A tryptophan on a helical face of 4a-hydroxytetrahydrobiopterin dehydratase from Penicillium marks this site, with a phenylalanine beside it and charged residues nearby. The binder is a nanobody, and both chains are numbered sequentially.

Target: MASLDNLKASEGEDSSLLKEEIQRLVDTAGWQLQNGDEIQKTYHCRTWTKISDFFTGVATKCKEVNHHPKVILDYNSITFFWKTHSPPGLSQKDVHMADFCDAWAKVVKTVPAESAPTCSDA

Starting nanobody: QVQLQESGGGLVQAGGSLRLSCAASGSSVRILIVGWYRQAPGKQRELVAVIGGLPIRYADSVKGRFTISRDNAKNTVYLQMDSLRPEDTAVYYCNAIGYSGGVYEYWGQGTQVTVSS

Computed backbone of the complex, before any changes:
Amino acid sequence: MASLDNLKASEGEDSSLLKEEIQRLVDTAGWQLQNGDEIQKTYHCRTWTKISDFFTGVATKCKEVNHHPKVILDYNSITFFWKTHSPPGLSQKDVHMADFCDAWAKVVKTVPAESAPTCSDA
Amino acid sequence: QVQLQESGGGLVQAGGSLRLSCAASGSSVRILIVGWYRQAPGKQRELVAVIGGLPIRYADSVKGRFTISRDNAKNTVYLQMDSLRPEDTAVYYCNAIGYSGGVYEYWGQGTQVTVSS
């Protein structure tokens, strides 16, 4: 269980509201809090095409919002890391993008990790 | 709770055009994604187009012929369908994914599009 006592809100944020939103993402949506200032989640897909589509959809939203993640693409998964660099910490943009990723996952039709192909299946 | 109402379907000749509308009502839910799906008889429902604030994706079969757009002031999403083909015949469904204390999916009832030869 990730500790929210270490949460580092970006300057100007309502810290209590942000804590509630991050708690929700951690408890109910499978996000993990790292270092108090970053949230991450990994999604799995059956095909590389769906991994690519996942990335492309989130990238389009990033252009709209002007907020960008660290991303790791693997053959059967994609991991997003959200944090705010200026001012440093977590912000409502990170929450918004996490919710968008979860919404986009429903369109892409991500699968549980155990249903994704292994390296030899690729 | 979001309610989605499709309109603009009907019968049209091949090569013609239709504009579908999807109006959202009934809630303070923040809509994150709106999409159009279609289902032809005997086929599975398939994605046609999807928009966040900007268009995100079109099915390959409709690229260059269909355009999705959103009017936030009217809470309405449009699908402009040009150069229609008989294989575009289907029930078209509006789909929305929104935030209200979590991420939820909503569907409209569908509107029939029939493209005659």

All structures and binding outcomes here are computed, not measured. Initially, binder I33, V50 and I56 gather around that tryptophan, target W104, while CDR3 reaches target R24 and the helix running from D99 to K106. Substitutions always refer to the binder.

## Variant 1: All three loops

With R30T/I56V/R57M/Y99S, the binder likely ranks above the starting design. In CDR2, M57 gives up a salt bridge to target D53 but still touches it and reaches W104, while the shorter V56 keeps only W104. Binder positions 30 and 99 lose hydrogen bonds to target H96 and R24, respectively. Binder L32 gains target F100, so nonpolar contact may offset the lost polar bonds. All four substitutions carry forward as the running best.

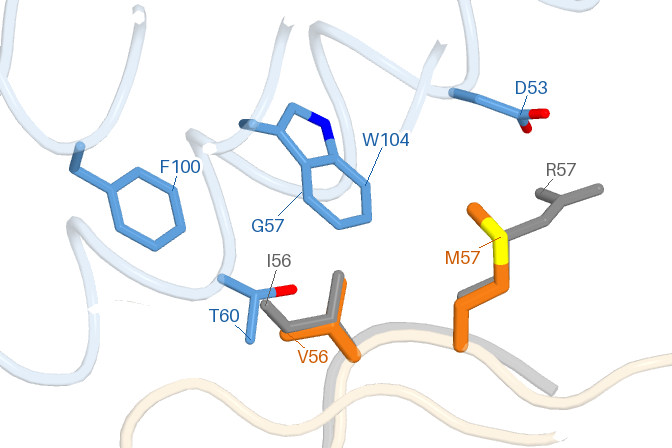
I56V and R57M near target D53, F100 and W104, with old side chains gray, new ones orange and target residues blue. Dashes in these pictures mark polar contacts in a single prediction; only those that persist from model to model count as bonds in the text.

## Variant 2: Positions 32 and 53

Should the binder carry L32K/G53N, its predicted affinity falls sharply. Leucine in CDR1 lay against target D99, F100 and A103, whereas lysine only grazes H96 and D99. Binder N53 still hydrogen-bonds to target E64, so the lost leucine packing is a plausible cause.

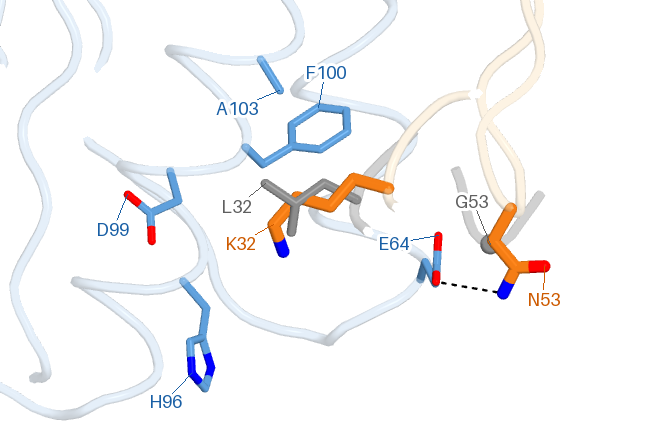
L32K and G53N with target E64, H96, D99, F100 and A103.

## Variant 3: Positions 33 and 54

After I33N/L54H, the modelled affinity is much lower, and the binder cannot be placed with confidence. Binder I33 had nestled among target F100, A103, W104 and V107, and L54 against T60. Asparagine seems ill suited to that nonpolar patch, though histidine may contribute.

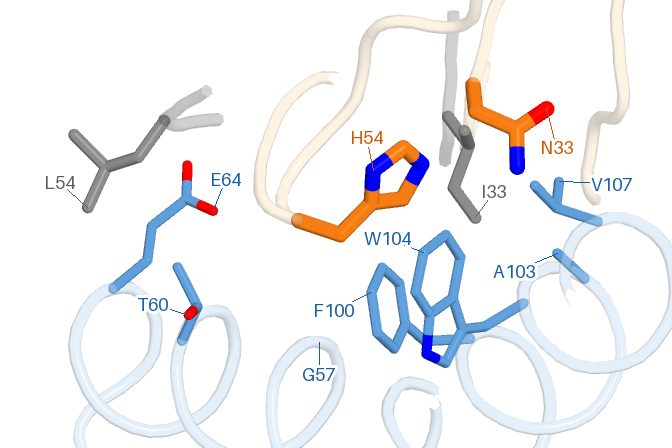
I33N and L54H with target T60, F100, A103, W104 and V107.

## Variant 4: Positions 32, 52, 97 and 99

The predicted effect of L32G/G52S/I97V/S99K is strongly unfavorable. Binder G32 makes no lasting contact, and V97 keeps target A103 but loses K106. Binder S52 hydrogen-bonds to target K61, and K99 forms salt bridges with E21 and D99, close to the like-charged R24. These polar gains apparently cannot repay the lost packing.

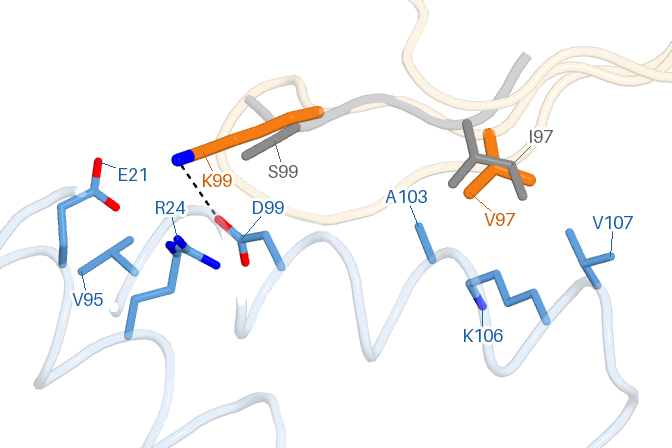
S99K and I97V with target E21, R24, D99, A103 and K106.

## Variant 5: Positions 32 and 99

In a word, the prediction for L32H/S99A is worse, and by a wide margin. Binder H32 touches target H96 and F100 but leaves D99 and A103. Binder A99 meets target D99 as serine did, which casts suspicion on the histidine, although CDR2 contacts also shift.

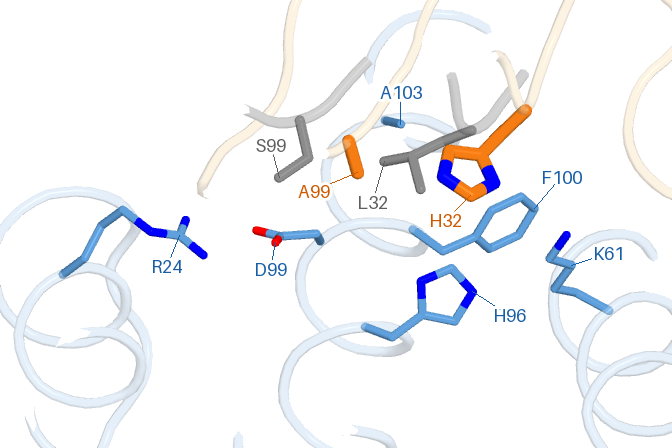
L32H and S99A with target H96, D99, F100 and A103.

## Variant 6: Positions 53 and 103

In this binder, G53D/V103Y greatly reduces predicted binding. Aspartate replaces glycine's backbone hydrogen bond to target E64 with a potentially repulsive meeting of negative charges. In CDR3, valine touched target D99, D102, A103 and K106, but the bulkier tyrosine retains only K106. Either change could be costly.

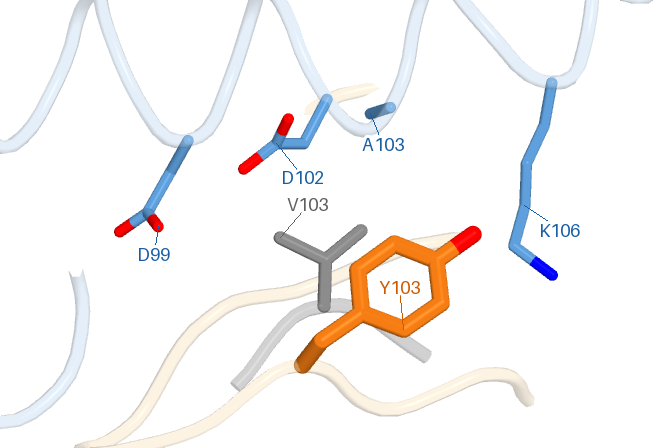
V103Y with target D99, D102, A103 and K106.

## Variant 7: Positions 54 and 99

With L54K/S99Y, the binder likely ranks above the running best. Binder K54 leaves target T60 to lie against E64, bonding to it through the backbone. Binder Y99 keeps target D99, touches R24 and hydrogen-bonds to E21. Nearby, binder G52 gains a backbone bond to target K61, and P55 settles against G57 and T60. Either loop could supply the improvement, and both substitutions carry forward.

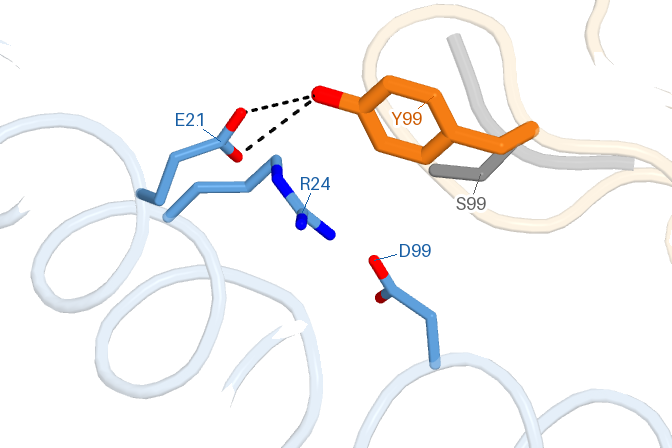
S99Y with target E21, R24 and D99.

## Variant 8: Positions 32, 53 and 55

Should the binder carry L32M/G53Y/P55I, its computed affinity drops steeply. Binder M32 keeps leucine's contacts and adds target F100, Y53 leans on E64, and I55 retains proline's partners except K61. However, the backbone bonds from binder G52 and K54 to target K61 and E64 disappear. Replacing a flexible glycine and a rigid proline may reshape CDR2.

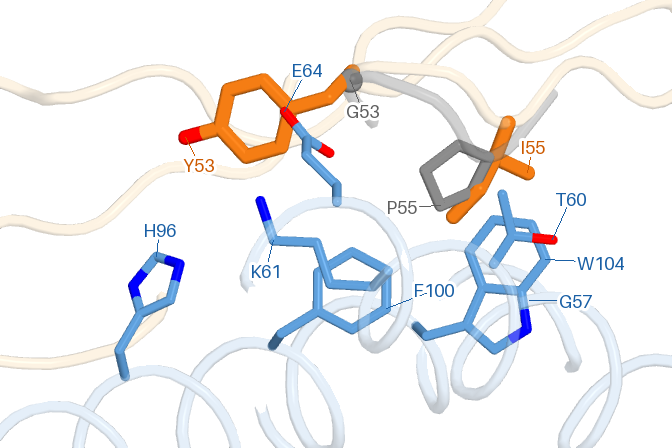
P55I and G53Y with target G57, T60, K61, E64, F100 and W104.

## Variant 9: Positions 52 to 54 and 102

After G52Q/G53Y/K54N/G102A, the predicted affinity is far lower. Binder Q52 hydrogen-bonds to the target backbone at G57 and K61, and Y53 touches E64. But N54 loses lysine's hold on E64, binder A102 has no stable partner, and L32 slips from target D99 and A103 to F100. Larger side chains in the CDR2 turn may displace their neighbors.

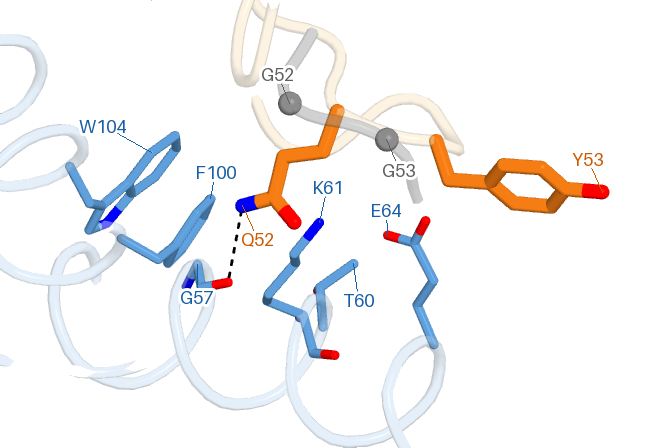
G52Q and G53Y with target G57, T60, K61, E64 and F100.

## Variant 10: Positions 34, 52 and 99

The computed effect of V34L/G52A/Y99K is favorable. Binder A52 keeps the backbone bond to target K61 and adds contact with F100. Binder K99 trades tyrosine's hydrogen bond for salt bridges to target E21 and D99, despite nearby R24, which now bonds to the backbone of binder G101. Position 34 makes no lasting contact before or after.

Lysine makes the same bridges in variant 4, suggesting that the other substitutions drive that loss. All three carry forward, with no individual credit assignable.

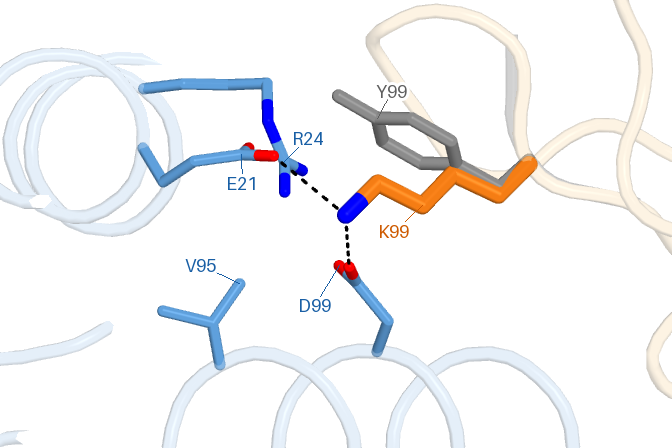
Y99K with target E21, R24, V95 and D99.

## Variant 11: Positions 33 and 54

In a word, the prediction for I33V/K54L is neutral. Binder V33 keeps target W104 and V107 but loses F100 and A103. Binder L54 preserves the backbone bond to target E64 and adds T60, so lysine's charge appears dispensable, though the two effects could cancel. The running best retains I33 and K54.

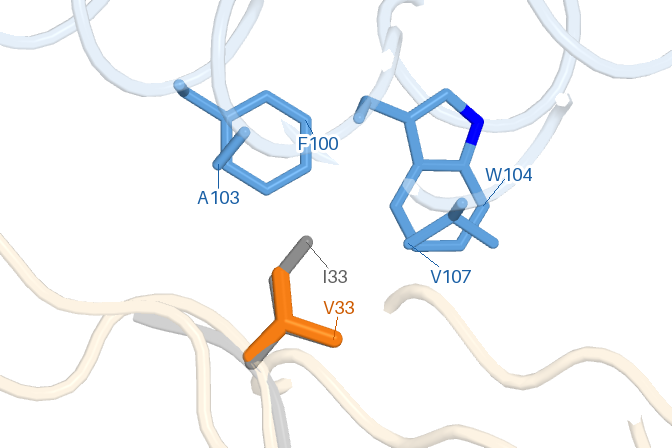
I33V with target F100, A103, W104 and V107.

## Variant 12: Positions 32, 33 and 50

In this binder, L32A/I33V/V50I markedly reduces modelled binding. Binder A32 loses target D99 and A103, and V33 now only brushes A103 and V107. Binder I50 meets target W104 and V107 just as valine did. Since I33V is tolerated in variant 11, shrinking both CDR1 side chains together may be too much.

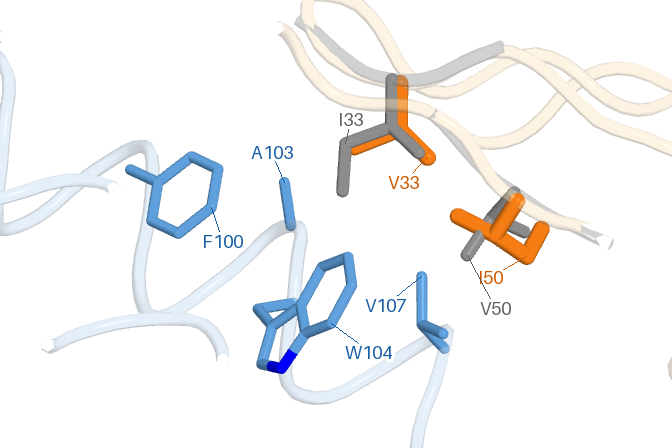
I33V and V50I with target F100, A103, W104 and V107.

## Variant 13: Positions 55 and 57

With P55T/M57Y, the binder likely ranks below the running best. Binder T55 keeps target T60 but loses G57 and K61, and A52 loses its backbone bond to K61. Binder Y57 gains a hydrogen bond to target D53 while leaving W104. The new bond seems insufficient compensation.

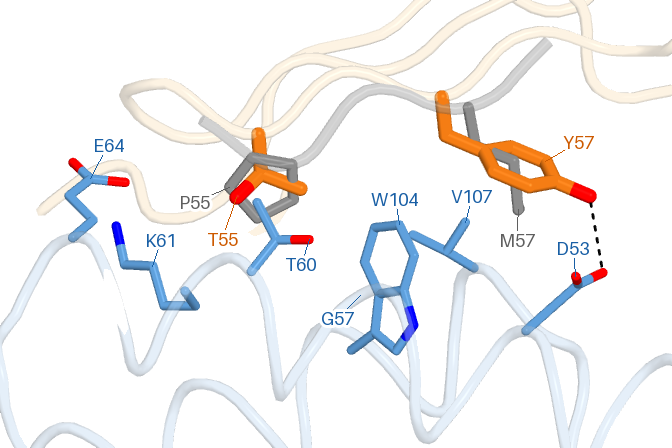
P55T and M57Y with target D53, G57, T60, K61 and W104.

## Variant 14: Positions 54, 57, 101 and 103

Should the binder carry K54T/M57F/G101W/V103Y, its expected affinity falls substantially. Binder T54 adds a hydrogen bond to target E64, and F57 keeps methionine's partners. Binder W101 rests against target R24 without glycine's backbone bond, while Y103 hydrogen-bonds to D99 and D102 but loses A103. Binder I33 also loses target F100. These mixed changes do not clearly explain so large a drop.

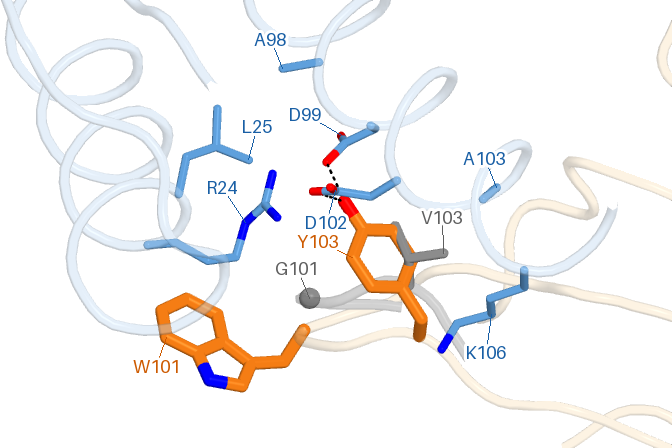
V103Y and G101W with target R24, D99, D102 and A103.

## Variant 15: Positions 55, 102 and 103

After P55A/G102L/V103S, the computed affinity is lower. Binder A55 retains only target T60, and neither L102 nor S103 makes lasting contact. Binder S100 gains hydrogen bonds to target R24 and D99, but K99 loses its bridge to D99 and G101 its bond to R24. Smaller side chains at binder 55 and 103 probably leave the helices less covered.

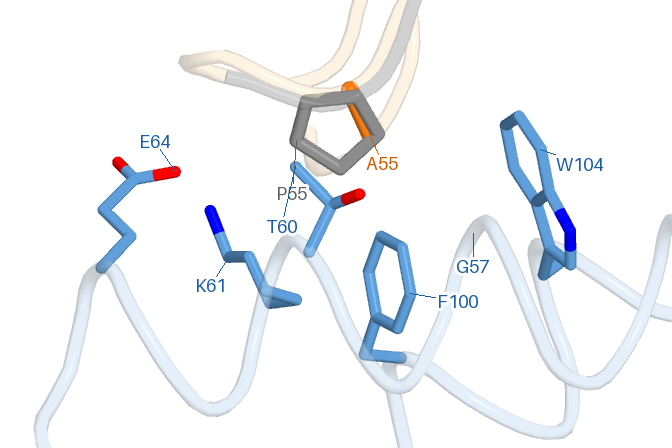
P55A with target G57, T60 and K61.

## Variant 16: Positions 32, 33 and 101

The modelled effect of L32I/I33K/G101E is strongly unfavorable, and the binder adopts a different pose. Binder K33 abandons the nonpolar patch for a salt bridge with target D99, near R24, while I32 and E101 have no stable partners. The cost of burying a charge at position 33 may drive the rearrangement.

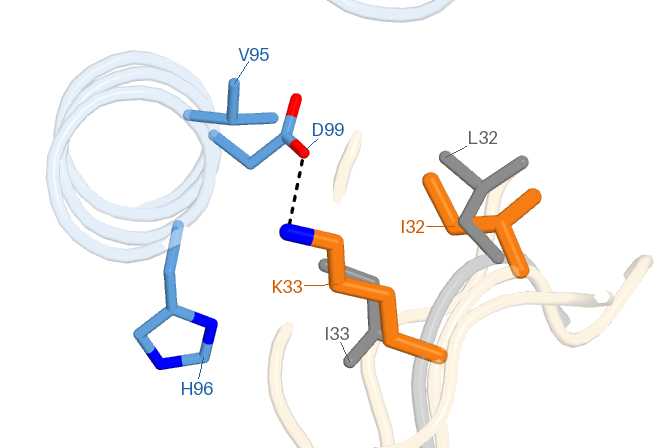
I33K and L32I with target V95, H96 and D99, the old binder laid onto the new pose.

## What the target wants

The overall best is variant 10, carrying R30T/V34L/G52A/L54K/I56V/R57M/Y99K. Its modelled interface is confident, and its predicted binding is far better than the starting design's.

Final nanobody: QVQLQESGGGLVQAGGSLRLSCAASGSSVTILILGWYRQAPGKQRELVAVIAGKPVMYADSVKGRFTISRDNAKNTVYLQMDSLRPEDTAVYYCNAIGKSGGVYEYWGQGTQVTVSS

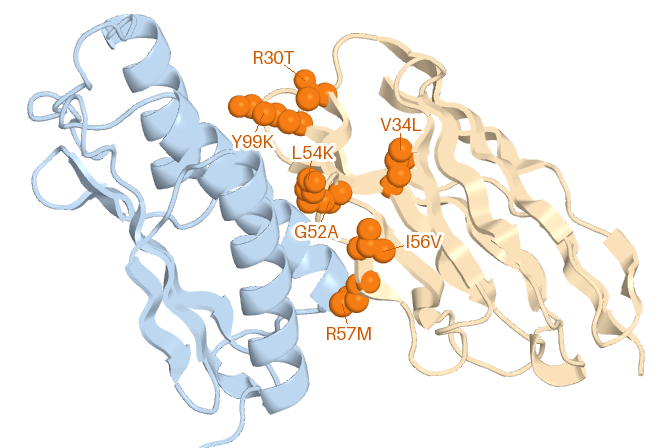
The final complex, target pale blue and binder pale orange, with side chains that differ from the start as orange spheres.

The predictions favor nonpolar cover for target F100, A103, W104 and V107, supplied by binder L32, I33, V50, M57, I97 and V103. Every variant replacing L32 fares far worse, though always alongside other substitutions. Position 33 accepts valine in one setting, while variants with asparagine or lysine there lose the pose.

In CDR2, they favor a small residue at binder 52, glycine at 53 and proline at 55, with backbone bonds to target K61 and E64. Either lysine or leucine can serve at 54. In CDR3, they favor lysine at binder 99 between target E21 and D99, and glycine at 101 beside R24.

They disfavor designs with bulk at binder 53, tyrosine or serine at 103, or new polar bonds gained at the expense of nonpolar packing.